# Shaping a nanobody against an acyl carrier protein

A serine at the start of a helix is the signature residue of acyl carrier proteins, the place where their phosphopantetheine arm attaches. The target here was an acyl carrier protein from Massilia, and the binder was a nanobody (VHH). Nothing was measured in a lab: every structure and every effect on binding is a computational prediction.

Target sequence: MSIDTFIGHFAEALETGAGALTPQTVFKDLDNWDSLAALSVIAMIDEHYGASIGGADLEKARSLQDLHELVAQRRA

Starting nanobody: QVQLVESGGGLVQAGGSLRLSCAASGSDISYFFMGWYRQAPGKQRELVAAINPSGDSVYADSVKGRFTLSRDNAKNTVYLQMNSLKPEDTAVYYCNVMDDESYWGQGTQVTVSS

In silico complex, binder last:
Amino acid sequence: MSIDTFIGHFAEALETGAGALTPQTVFKDLDNWDSLAALSVIAMIDEHYGASIGGADLEKARSLQDLHELVAQRRA
Amino acid sequence: QVQLVESGGGLVQAGGSLRLSCAASGSDISYFFMGWYRQAPGKQRELVAAINPSGDSVYADSVKGRFTLSRDNAKNTVYLQMNSLKPEDTAVYYCNVMDDESYWGQGTQVTVSS
């Protein structure tokens, strides 16, 4: 599971450009981060990775790298 | 803490409709993200629809335009209206609070005959 691929899916879920995002991006600080964005990310992760995550998981994760690692753990 | 009871499943012919209910007790769900999942025999459980506290919803592509998720906070309940049902929609449907570790009850069986 590539972090670059994950960032692409994340950017699509937020309808934002992937080029502005890095593994170090603190996604909750993005201008377009809101509760609908959180729902879209949860749905994206389920669809593409088969992992169930929730709002508490998103609250704990800070960076896209953190979120990517969490998703990898939940797939196992 | 929170207990979720799914109901409204059954046997229906293709093209038919069902309304699933998820009644919550033990906590006020009006502040939580709520979701419906389904699992068909031999398949992975998948997200069908989710709704935030303000009533915005997202849907899996396979059900968009056919299913509608809503919430009635006065009754501490969420509903999944399923229209234009297809045999591919046959599954056990589960309601879930999406703000913490997943809680999965027994679910409600939906069977769509061709």
């Amino acid at each position: 599971m590539s972090i670059d691929t994950f960032i692409g899916h994340f950017a699509e879920a937020l309808e934002t450009g992937a080029g502005a995002l890095t593994p170090q991006t603190v996604f909750k600080d993005l201008d377009n981060w809101d509760s609908l964005a959180a729902l879209s990310v949860i749905a994206m992760i389920d669809e593409h990775y088969g992992a169930s995550i929730g709002g508490a998981d998103l609250e704990k994760a800070r960076s896209l790298q953190d979120l990517h690692e969490l998703v990898a753990q939940r797939r196992a | 803490q929170v207990q979720l009871v799914e109901s409204g499943g059954g046997l229906v012919q293709a093209g038919g409709s069902l309304r699933l209910s998820c009644a919550a007790s033990g906590s006020d769900i009006s502040y939580f993200f709520m979701g419906w999942y389904r699992q068909a025999p031999g398949k992975q459980r998948e997200l069908v629809a989710a709704i935030n506290p303000s009533g915005d919803s997202v849907y899996a592509d396979s059900v968009k335009g056919r299913f509608t998720l809503s919430r009635d906070n006065a009754k501490n309940t969420v509903y999944l209206q399923m229209n234009s049902l297809k045999p591919e929609d046959t599954a056990v449907y589960y309601c879930n609070v999406m703000d913490d570790e997943s809680y999965w009850g027994q679910g409600t069986q939906v069977t769509v005959s061709s």

Residues are numbered sequentially along each chain, not by an antibody scheme, and that serine is the target's S35. A script chose the mutations, all in the nanobody, and each variant was built on the running best and compared with it.

Variant 1. I51→L/D99→A changed CDR2 and CDR3 of the starting design, which had no reliable placement on the target and so no contacts to read. The result was a predicted loss. The variant could not be placed either, leaving the cause unknown.

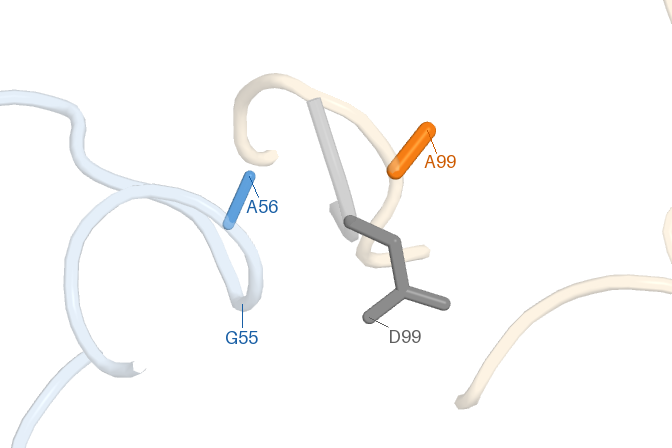
D99→A near target G55 and A56, with the old side chain in gray, the new one in orange and target residues in blue. In every panel, a dashed line is a polar contact in that particular model; a bond that most other predictions lack is treated as absent in the text.

Variant 2. D99→E lengthened the same CDR3 aspartate, still without known contacts, by one carbon. The modelled interaction got stronger, and this became the running best. E99 rested against target G55 and hydrogen-bonded to the backbone of A56. The extra reach may have allowed a bond that aspartate was too short for and an alanine side chain could not make.

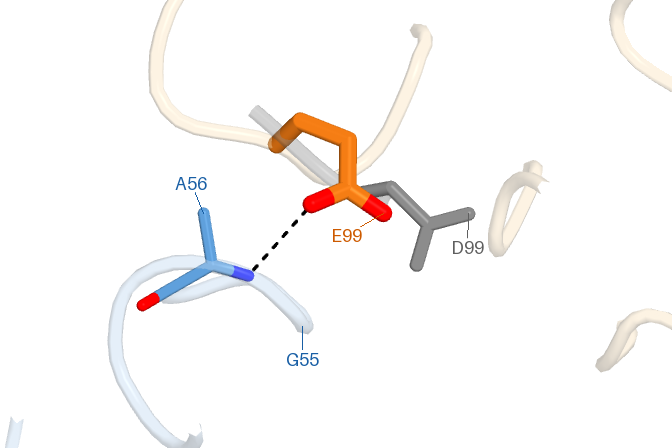
D99→E beside target G55 and A56.

Variant 3. D56→N removed the charge from a CDR2 residue that grazed target S35, L36 and L39. A predicted loss followed, and the nanobody no longer had a dependable position. The two side chains are nearly the same size, which points to charge or hydrogen-bonding pattern as the cause.

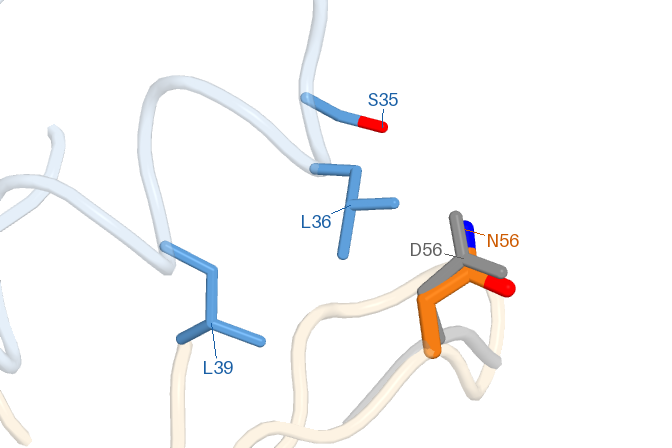
D56→N with target S35, L36 and L39.

Variant 4. V58→F put an aromatic ring in CDR2 where valine lay against target L39. The modelled interaction weakened, and the docking became uncertain. Both residues are hydrophobic, so the ring was probably too large to sit against the helix.

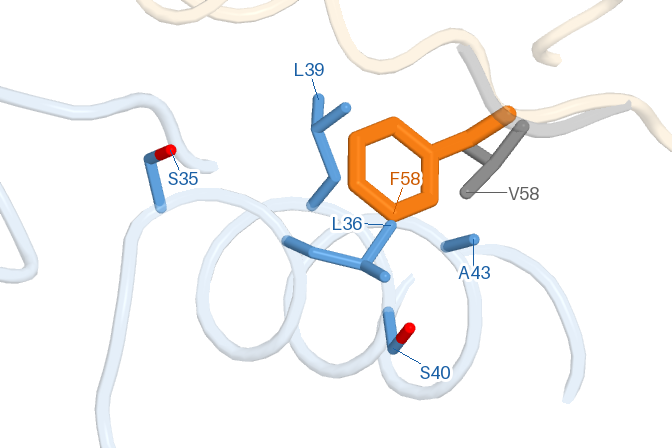
V58→F overlaid on the earlier design's pose, near target L36, L39, S40 and A43.

Variant 5. A50→M enlarged a CDR2 residue that only brushed target L39. The predicted loss was large, with no trustworthy placement left. A light contact need not mean spare room, and methionine may have crowded the target or its own neighbors.

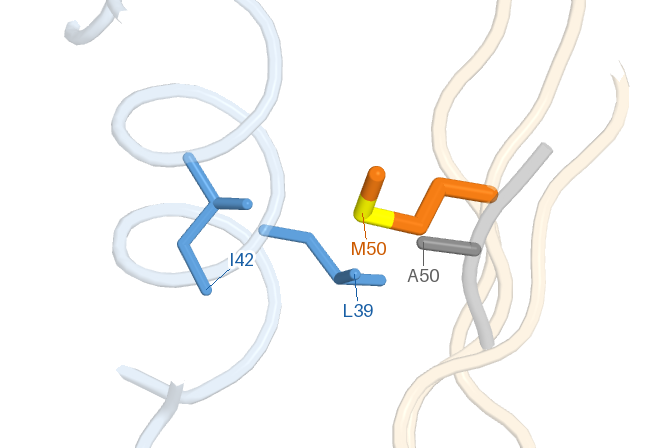
A50→M near target L39 and I42.

Variant 6. N52→S/S102→F altered two loops. In CDR2, N52 hydrogen-bonded to target S35 and pressed against S35 and L39, while S102 in CDR3 had no lasting contact. The pair brought a predicted gain and was carried forward. The nanobody's S52 stayed on L39, its S54 and D56 gained hydrogen bonds to S35, and its F33 lost contact with target I42. F102 covered target S52, I53 and G54. A closer fit of CDR2, new surface buried by the ring, or both could explain the gain.

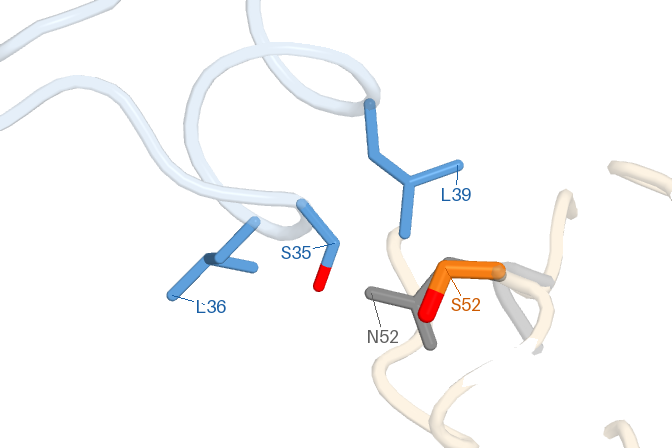
N52→S with target S35, L36 and L39.

Variant 7. M98→F changed a CDR3 residue whose backbone hydrogen-bonded to that of target G55. The modelled interaction got much weaker, and no clear binding position remained. Although that bond used no side-chain atoms, a rigid ring may have kept the two backbones apart.

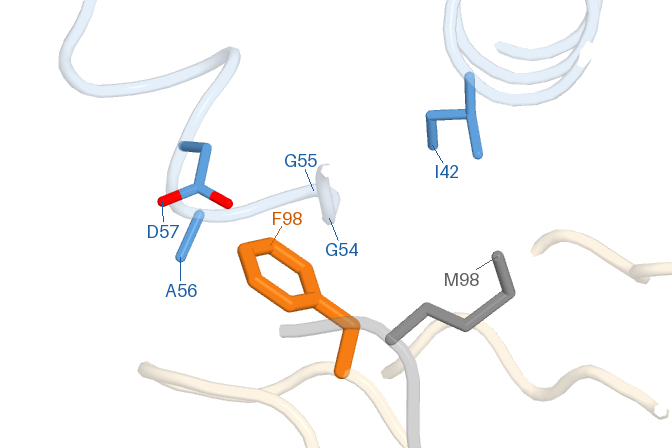
M98→F overlaid on the earlier design's pose, near target I42, G54, G55 and A56.

Variant 8. S52→F replaced the small CDR2 serine lying against target L39. This produced a large predicted loss and left the complex poorly defined. Phenylalanine often pairs well with leucine, but there was probably too little space for it here.

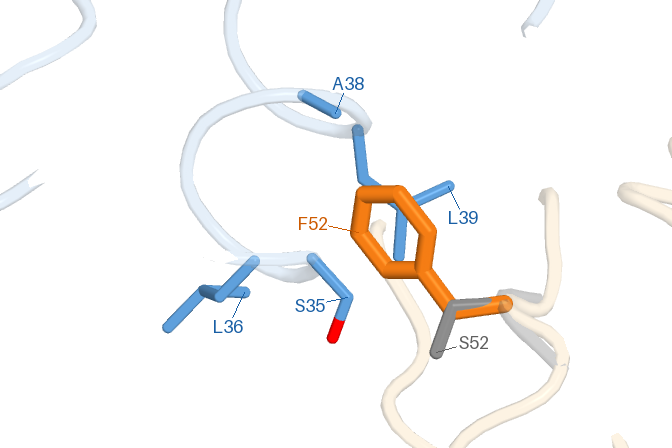
S52→F overlaid on the earlier design's pose, with target S35, L36, A38 and L39.

Variant 9. D100→S swapped a CDR3 aspartate resting on target A56 for a smaller, neutral residue. The modelled interaction strengthened, giving a new running best. S100 only skimmed target A56, D57 and R74, but neighboring E99 gained a backbone-to-backbone hydrogen bond with target G54. Removing a negative charge near the target's D57 may have let the loop settle.

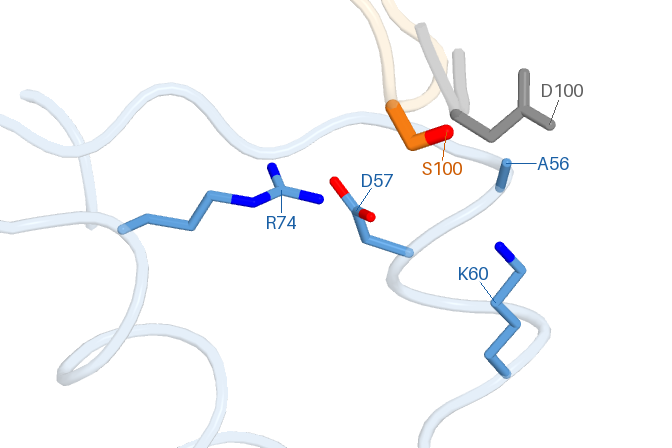
D100→S among target A56, D57, K60 and R74.

Variant 10. D56→E lengthened the aspartate that now hydrogen-bonded to target S35 and leaned on L36. The outcome was a predicted loss. E56 kept both contacts and F102 picked up target G54, but two hydrogen bonds in the running best disappeared: nanobody S52 to target S35, and the backbone bond from E99 to G54. Accommodating the longer side chain may have shifted the interface.

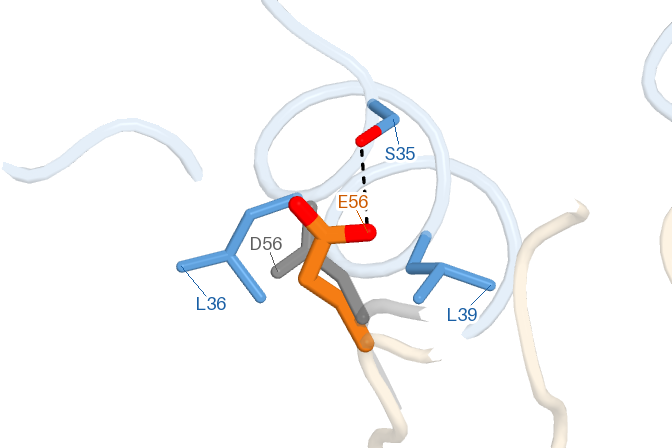
D56→E beside target S35, L36 and L39.

Variant 11. F33→E put an acid in place of the CDR1 ring spanning target A38, L39, I42 and G55. The modelled interaction got weaker. E33 touched L39 and hydrogen-bonded to the G55 backbone, while the nanobody's M98 and F102 added packing. However, its S52 lost the bond to target S35, and M98 and E99 lost their backbone bonds to target G55 and G54. A charged group was probably a poor cover for this nonpolar patch.

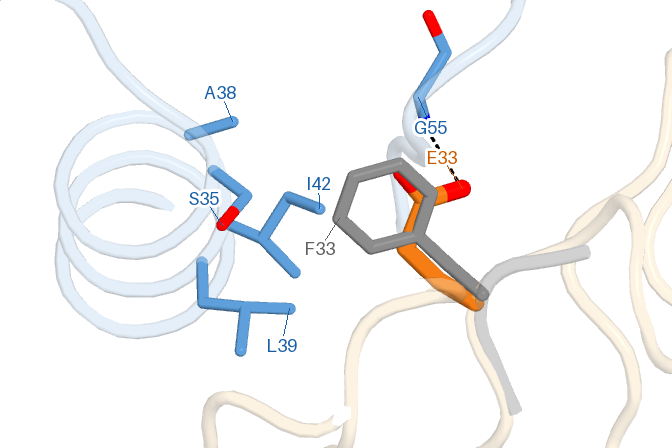
F33→E with target A38, L39, I42 and G55.

Variant 12. I51→A/M98→L trimmed a CDR2 residue in faint contact with target L39 and exchanged the methionine whose backbone bonded to target G55. Together they gave a predicted gain, and both joined the running best. Each position kept its contact, and the backbone of S100 gained a hydrogen bond to target R74. The loops may have seated better, though neither mutation can be credited alone.

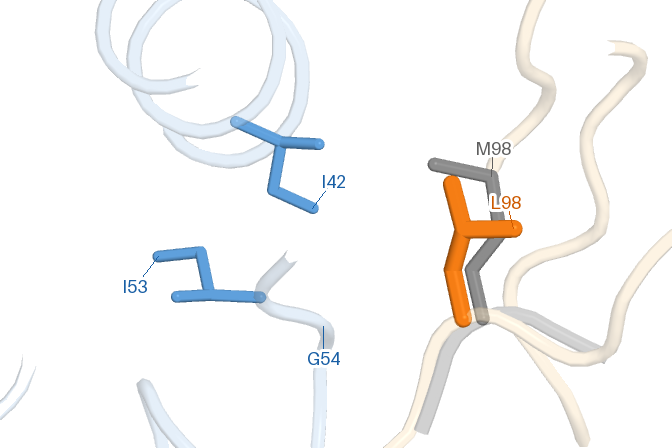
M98→L near target I42, I53 and G54.

Variant 13. D56→R reversed the charge of the residue bonded to target S35 and resting on L36. A predicted loss resulted. R56 still lay against L36 but made no bond to S35, suggesting that arginine could not stand in for a short hydrogen-bond acceptor.

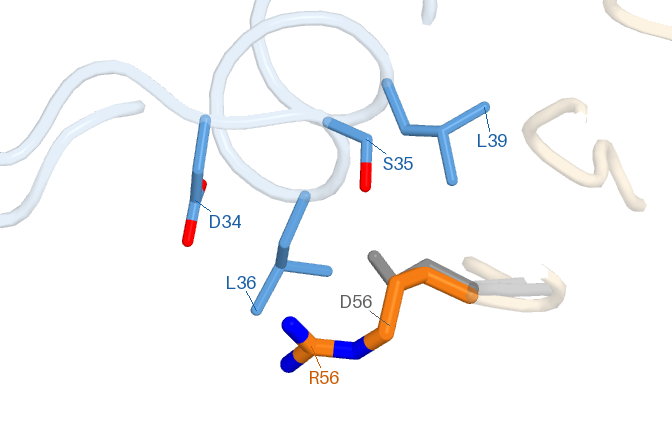
D56→R with target D34, S35, L36 and L39.

Variant 14. S54→D placed a charge on another CDR2 residue that hydrogen-bonded to target S35. The modelled interaction weakened sharply. D54 had no persistent contact with the target. Aspartate cannot donate a hydrogen bond as serine does, and it may also have been repelled by the nanobody's own D56.

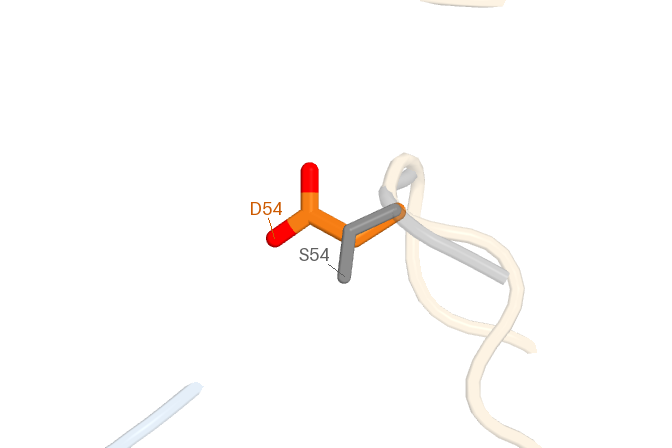
S54→D with the earlier nanobody overlaid on the new pose and no target residue close enough to draw.

Variant 15. F33→E/D56→R replaced both the ring over target A38, L39, I42 and G55 and the aspartate at target S35 and L36. The predicted loss was large, exceeding that of either mutation alone, and the nanobody could not be placed reliably. Disturbing two anchors at once probably left too little to orient it.

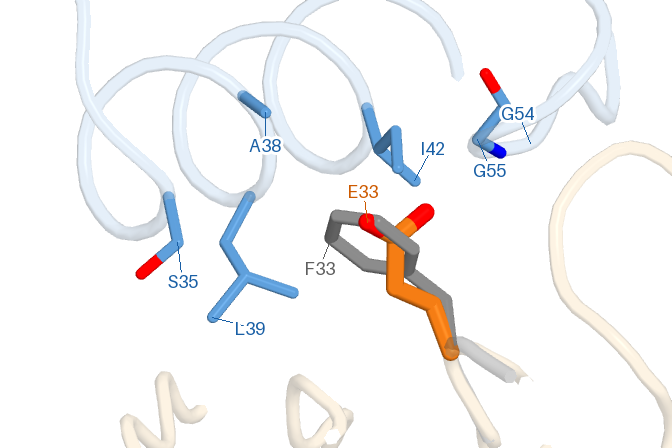
F33→E overlaid on the earlier design's pose, near target A38, L39, I42 and G55.

Variant 16. S57→T added a methyl group to a CDR2 serine that grazed target L36 and L39. The modelled interaction was essentially unchanged, and the running best kept serine. T57 made the same glancing contacts, so the methyl group apparently had little to do.

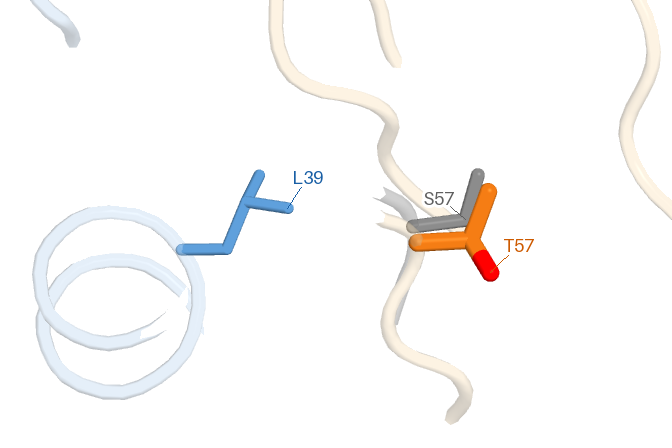
S57→T beside target L39.

Variant 17. D56→R/S57→T changed the aspartate at target S35 and L36 along with its neighbor, which brushed L36 and L39. The combination was a predicted loss. R56 stayed on L36 and formed a salt bridge with target D34, while T57 remained peripheral. The new charge pair apparently did not make up for the missing bond to S35.

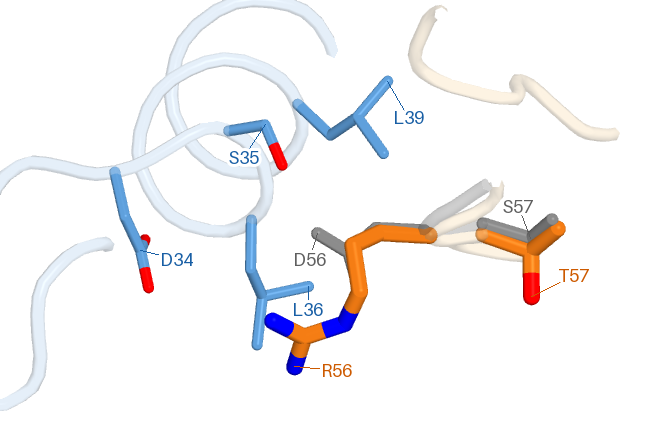
D56→R/S57→T with target D34, S35, L36 and L39.

Variant 18. S54→H/F102→R replaced a serine bonded to target S35 and the ring lying on target S52 and I53. The modelled interaction became weaker. H54 touched S35 without bonding, and R102 touched target S52 and hydrogen-bonded to the I53 backbone. Framework Y37 took over from L47 in bonding to target D46, while E99 and S100 lost their backbone bonds to target G54 and R74. The lost bonds probably outweighed the new ones, but the two mutations' effects cannot be separated.

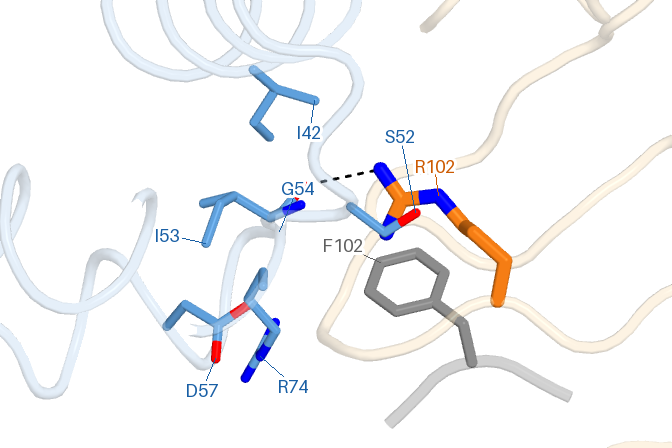
F102→R near target S52, I53, G54 and R74.

Variant 19. S52→V put a branched, nonpolar residue where serine hydrogen-bonded to target S35 and lay against L39. A large predicted loss followed, with no settled docking position. As with phenylalanine here, added bulk and a missing hydroxyl were the likely causes.

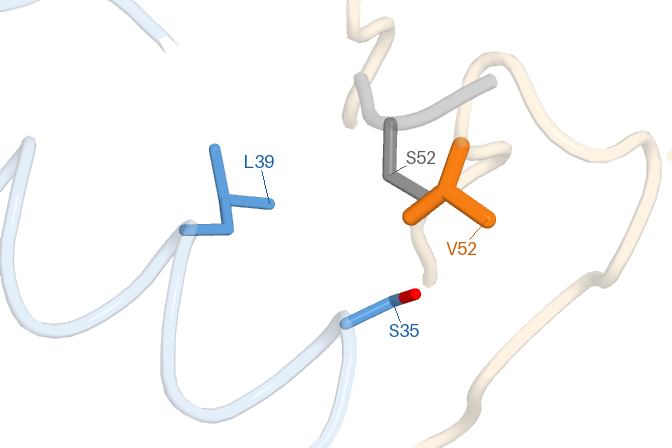
S52→V beside target S35 and L39.

The best design overall was variant 12, carrying I51→A/N52→S/M98→L/D99→E/D100→S/S102→F. It was a large predicted gain over the start, although its interface was modelled with only moderate confidence.

Final nanobody: QVQLVESGGGLVQAGGSLRLSCAASGSDISYFFMGWYRQAPGKQRELVAAASPSGDSVYADSVKGRFTLSRDNAKNTVYLQMNSLKPEDTAVYYCNVLESEFYWGQGTQVTVSS

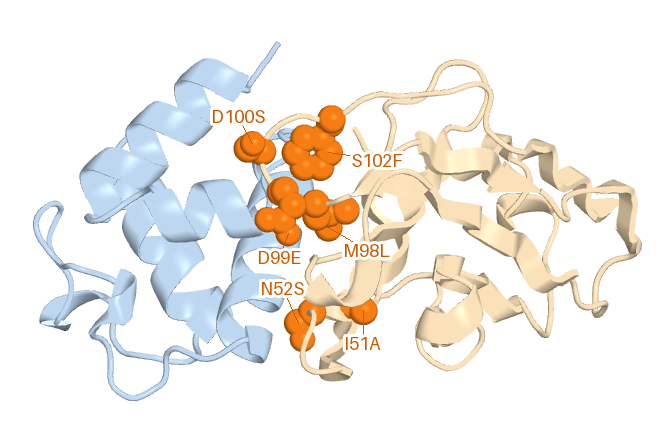
The whole final complex, with the target in pale blue, the nanobody in pale orange and side chains that differ from the start as orange spheres.

Around target S35, the predictions favored a cluster of short polar side chains. The nanobody's S52, S54 and D56 all hydrogen-bonded to it. Aspartate did better at position 56 than asparagine, glutamate or arginine, suggesting that both length and charge mattered.

Along the rest of that helix, they favored hydrophobic residues of fitting size. Nanobody F33 covered target A38, L39 and I42, V58 met L39, and A50 was better left small. Framework L47 lay against target A43 and D46, though it was never varied.

Across target residues 52 to 57, they favored a CDR3 that paired backbone with backbone through L98 and E99. Glutamate at 99 and serine at 100 each gave a predicted gain alone. L98 and the ring of F102 also appeared to suit this stretch, but each arrived with a second mutation.

The predictions argued against bulk at nanobody positions 50, 52 and 58, a ring at 98, and negative charge at 33, 54 or 100. They also disfavored new contacts, even a salt bridge, that came at the cost of the hydrogen bonds to target S35 or the backbone pairing of CDR3.